The binder, a nanobody, covers a leucine-rich face of a helix near the N-terminus of its target, along with neighbouring loops and strands. The target is a Schlafen AlbA-2 domain-containing protein from Bacteroidota. All structures and outcomes here come from computational prediction, and none has been measured in an experiment.

Target sequence: MITANDIKLLVALGEGYNAEFKVSVPSKVRELTEEVCAFANAAGGVLLLGVNDANEIKGISIDNVKRSAIQNSLGDISPHLTCSINLIEVDGKTIGVIEVPSGPNKPYVL

Starting nanobody: DVQLVESGGGLVQPGGSLRLSCAASESIESFNIMAWYRQGPGEQRELVAVINIDGKTAYADSVKGRFTISRDNAKNMVYLLMSNLRPEDTAVYYCNRLKIDPWGQGTQVTVSS

Residues are numbered sequentially along each chain, not by an antibody scheme. At the start, binder I33 in CDR1 and V50, N52 and K56 in CDR2 gather around target L13, while framework L47 rests against target D6 and L9. Each candidate is made from, and compared with, the best design so far, called the reference.

E29L, in CDR1, leaves the ranking about the same. Neither the glutamate nor the leucine makes a lasting contact with the target, and the starting design remains the reference.

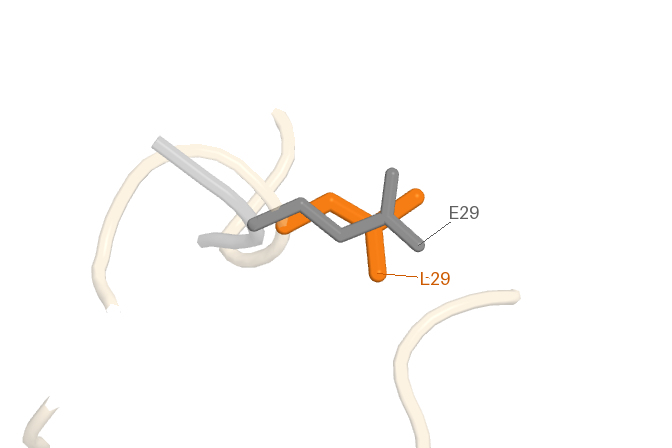
E29L is shown with the old side chain in gray and the new in orange, with no target residue (blue in other close-ups) near enough to be drawn. Each close-up shows one of several predicted models, with close polar atoms joined by dashes; some don't hold up in repeat predictions, and the text doesn't count them.

L98R, in CDR3, ranks worse and is dropped. Binder L98 lies against target L10 and V46, whereas the arginine variant cannot be placed reliably. A long, charged side chain probably suits this nonpolar patch poorly.

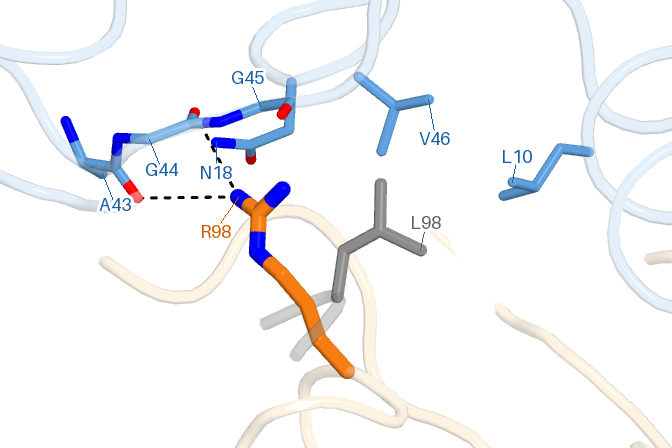
L98R is shown with target L10, N18 and A43 to V46.

With I100T, also in CDR3, computed binding is essentially unchanged. The isoleucine has no stable target contact to lose, which may explain the result, although the pose with threonine is uncertain. The mutation is not kept.

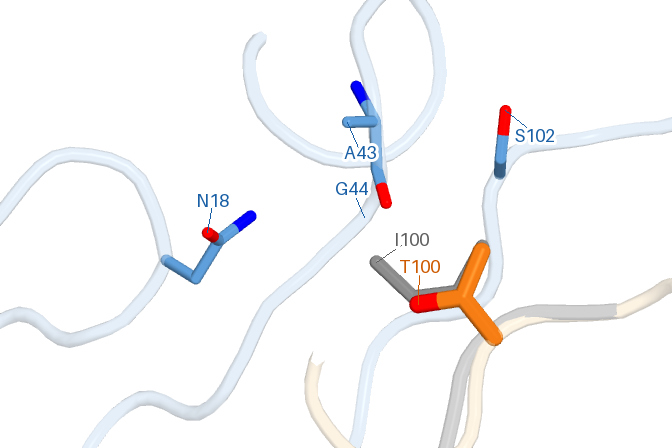
I100T is laid onto the earlier pose, beside target N18, A43, G44 and S102.

V50L/Y59I/I100F is predicted to bind more tightly and becomes the reference. In CDR2, V50 touched only target L13, while the longer leucine also reaches L9 and L10. Binder position 59 just grazes target L9 as either tyrosine or isoleucine. In CDR3, F100 gains a contact with target P101. The added nonpolar contact at positions 50 and 100 is a plausible cause, but this candidate cannot apportion credit among its mutations.

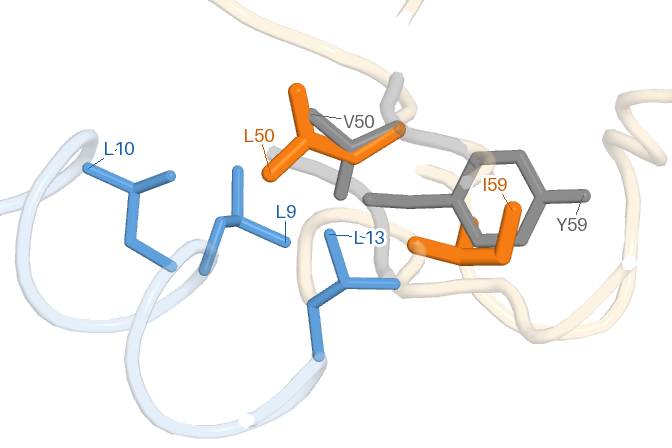
V50L and Y59I appear with target L9, L10 and L13.

K99P, in CDR3, comes out ahead in the prediction and is carried forward. The lysine formed a salt bridge with target D6 and a hydrogen bond to the backbone of M1. Proline gives these up and sits against target G44, V100 and P101. Meanwhile, binder N32 trades its contact with target Y17 for a backbone hydrogen bond to N18. Proline restricts backbone motion, so a stiffer loop with new packing may outweigh the lost polar interactions.

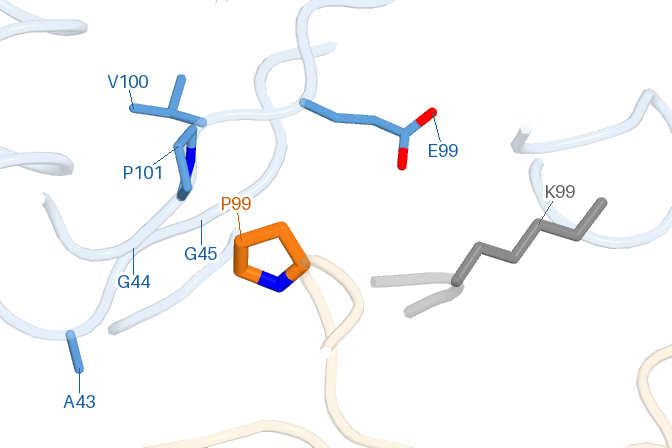
K99P is shown with target A43 to G45 and E99 to P101.

A58L, in CDR2, brings a large predicted loss and is discarded. The alanine methyl group fits against target L9 and L13, and with leucine no dependable pose emerges. There may be too little room against the helix for a larger side chain.

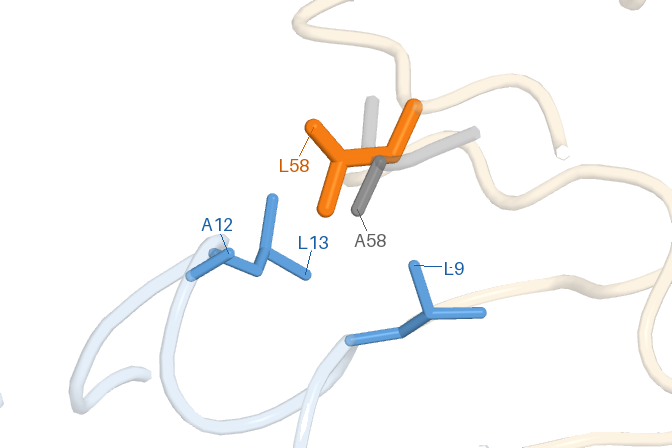
A58L is drawn beside target L9, A12 and L13.

I59T ranks level with the reference and is not adopted. Threonine, like isoleucine, only brushes target L9, which suggests that this position contributes little. Binder framework residue Y37 gains packing and a hydrogen bond with target D6, without a net benefit.

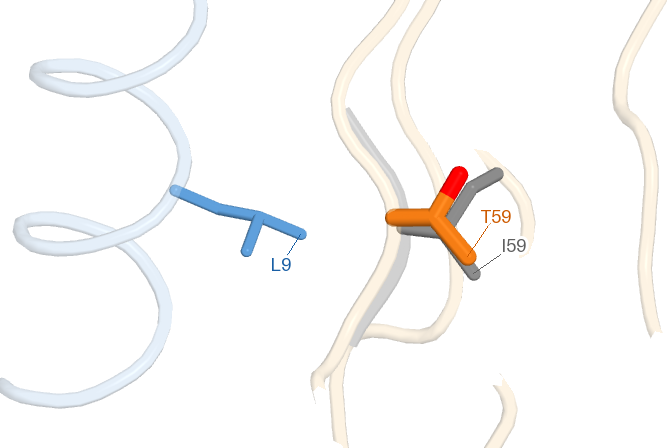
I59T is shown next to target L9.

Computed binding goes down sharply with A58W, so alanine stays. Its contacts with target L9 and L13 give way to a complex that cannot be modelled with confidence. The bulky indole ring probably meets the same shortage of space inferred for leucine.

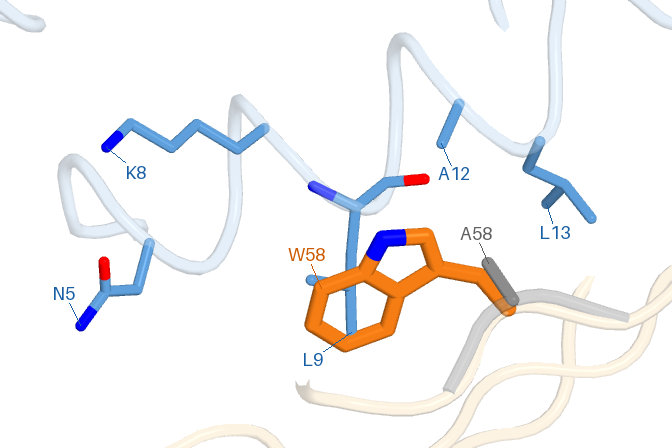
A58W is laid onto the earlier pose, with target N5, K8, L9, A12 and L13.

I33R ranks far worse and is rejected. Binder I33 spans target L13 and N18, linking the helix to the adjoining loop, while the arginine variant has no reliable placement. The likely cost is the exchange of a compact hydrophobic contact for a charge that is hard to bury.

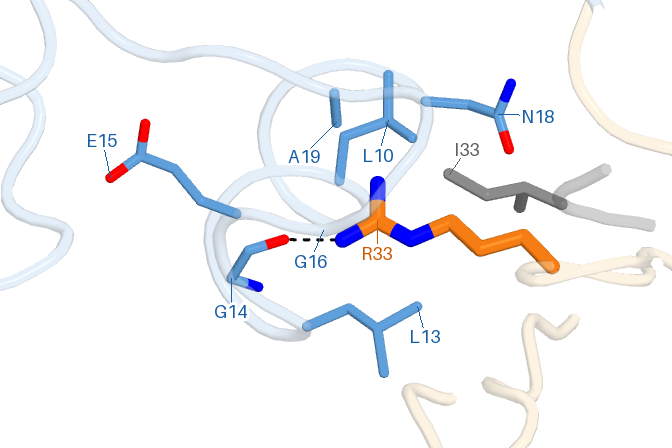
I33R appears with target residues including L10, L13, E15 and N18.

A58Y falls far behind the reference in the prediction. Where alanine nestled against target L9 and L13, tyrosine leaves the binding arrangement unresolved. Aliphatic and aromatic replacements have now both fared badly, which points to size as the constraint.

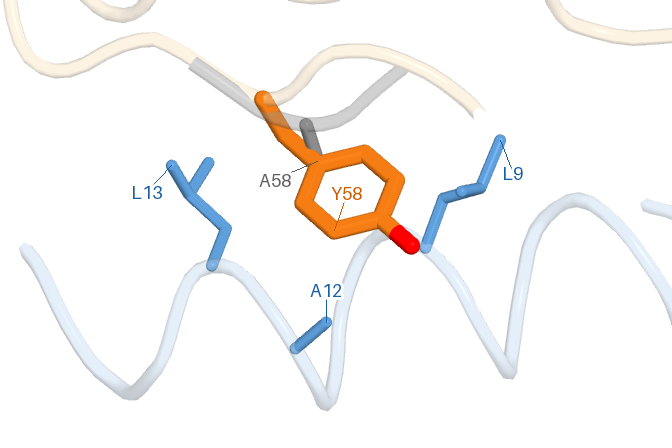
A58Y is shown with target L9, A12 and L13.

L50I is predicted to bind more weakly, and leucine is retained. Both isomers touch target L9, L10 and L13, and binder N32 even gains contacts with target Y17 and N18. The contacts therefore do not explain the loss, though isoleucine's branching close to the backbone may fit less well.

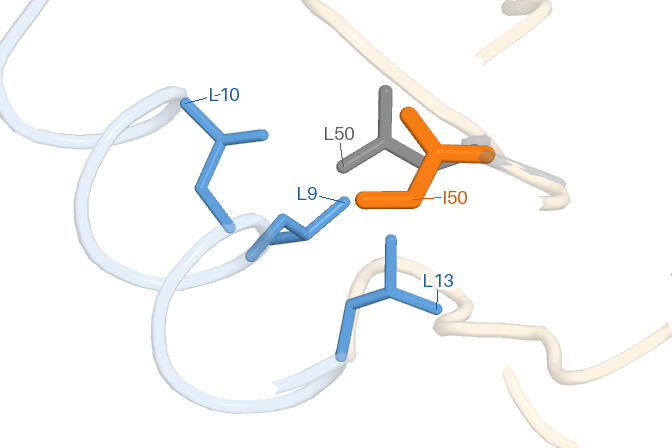
L50I is drawn against target L9, L10 and L13.

K56W ranks much worse and is set aside. The lysine both leans on target L13 and donates a hydrogen bond to its backbone, whereas the tryptophan variant yields no trustworthy pose. A rigid ring system probably cannot reproduce this pairing of a flexible nonpolar stem with a polar tip.

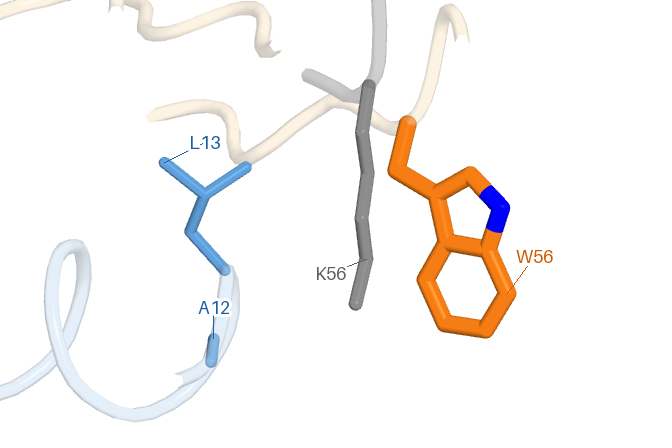
K56W appears beside target A12 and L13.

L50E causes a steep drop in computed binding and is not kept. The leucine is surrounded by target L9, L10 and L13, and the placement of the binder becomes uncertain with glutamate. A carboxylate among these leucines would presumably lose its water without gaining a partner, and nearby target D6 could repel it.

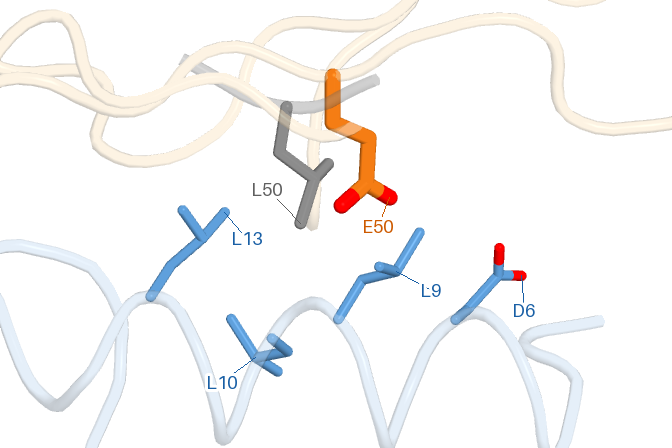
L50E is shown with target D6, L9, L10 and L13.

L98I gives a predicted gain and enters the reference. The leucine rested on target L10, whereas isoleucine makes only glancing contact with I2, L10 and V46. Elsewhere, binder Y37 gains packing and a hydrogen bond with target D6, and binder P99 loses contact with target G44. The interface may settle differently, but the cause is unclear, since the same Y37 contacts appeared with I59T and brought no gain.

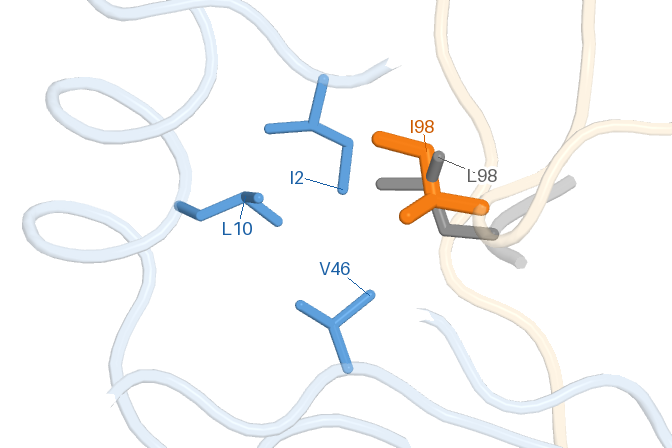
L98I is drawn with target I2, L10 and V46.

L50V, which restores the starting residue, ranks far worse, so leucine again stays. Valine holds on to target L13 but loses L9 and L10, and a contact gained between binder P99 and target V100 does not compensate. This candidate isolates position 50 and supports the inference that leucine's reach contributed to the earlier gain from V50L/Y59I/I100F.

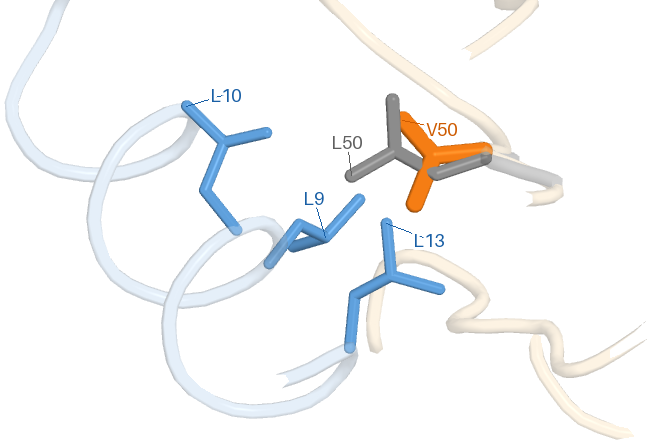
L50V appears with target L9, L10 and L13.

E29L, now made on the current reference, is predicted to bind far more tightly and is carried forward. As before, neither residue has a persistent target contact, and the only contact gained is between binder P99 and target V100. That hardly accounts for so large a change, and an indirect effect on loop conformation is only a possibility. The same mutation was neutral in the starting design, so its predicted effect depends on the surrounding sequence.

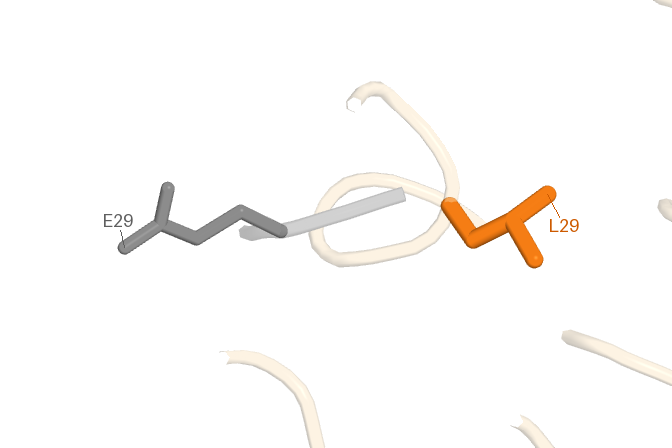
E29L is shown with the old binder laid onto the new pose and no target residue close enough to be drawn.

N52T produces a large predicted loss and is dropped. Both side chains touch target L13, but with threonine, binder A58 loses contact with target A12 and binder F100 with target M1. The branched threonine may shift how the nanobody sits, with effects that extend beyond CDR2.

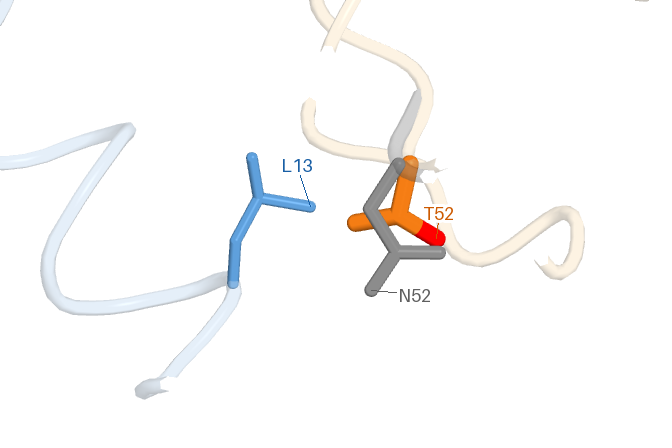
N52T is drawn next to target L13.

P99G comes out far behind in the prediction, and proline is retained. Its contacts with target G44, G45 and V100 disappear with glycine. Hydrogen bonds are also lost between the binder F31 backbone and target N18, binder N32 and the target A43 backbone, and binder Y37 and target D6. Such widespread losses fit the idea that proline both packs against the target and holds CDR3 in shape.

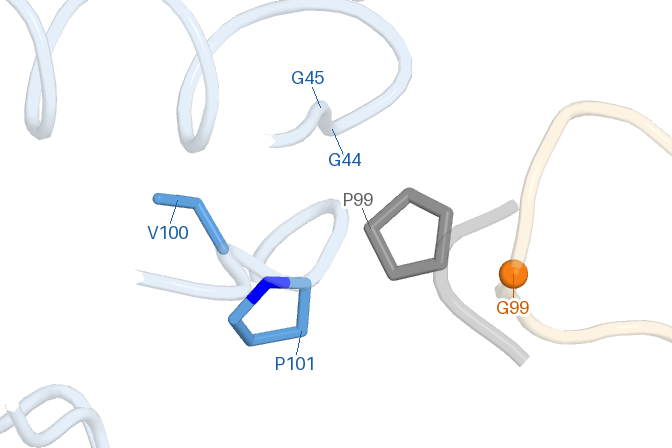
P99G is shown with target G44, G45, V100 and P101.

The best design overall is E29L/V50L/Y59I/L98I/K99P/I100F. It ranks far better than the starting nanobody, and its interface is predicted with confidence.

Final sequence: DVQLVESGGGLVQPGGSLRLSCAASESILSFNIMAWYRQGPGEQRELVALINIDGKTAIADSVKGRFTISRDNAKNMVYLLMSNLRPEDTAVYYCNRIPFDPWGQGTQVTVSS

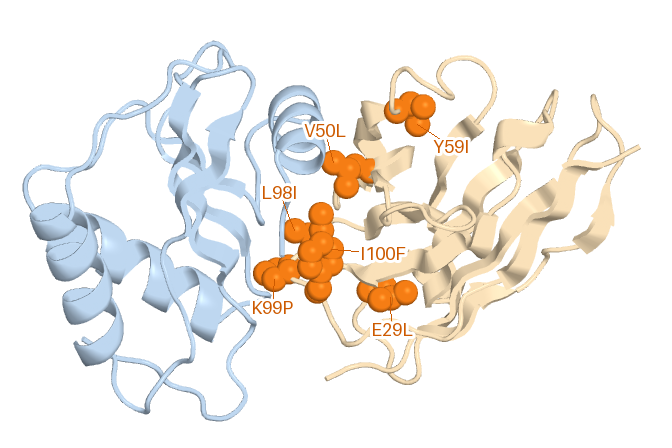
The whole final complex is shown with the target in pale blue, the binder in pale orange and the side chains that differ from the start as orange spheres.

Against this target, the predictions favor a closely fitted, largely nonpolar cover for helix residues L9, L10 and L13. On the binder, this means leucine at 50 in preference to valine or isoleucine, a hydrophobic isoleucine at 33 and a small alanine at 58, with N52 and K56 kept around target L13. In CDR3 they favor proline at 99, facing target G44, G45 and V100, and isoleucine at 98. Modelled hydrogen bonds border this core, from CDR1 to target N18 and A43 and from binder Y37 to target D6.

Leucine at binder position 29 is favored once the other mutations are present, despite making no steady contact. Position 59 accepts isoleucine or threonine alike, while binder F100 ends up against target M1 and I2 with no separately established benefit. The predictions disfavor arginine at binder positions 33 and 98, glutamate at 50, bulky residues at 58, tryptophan at 56, threonine at 52 and glycine at 99.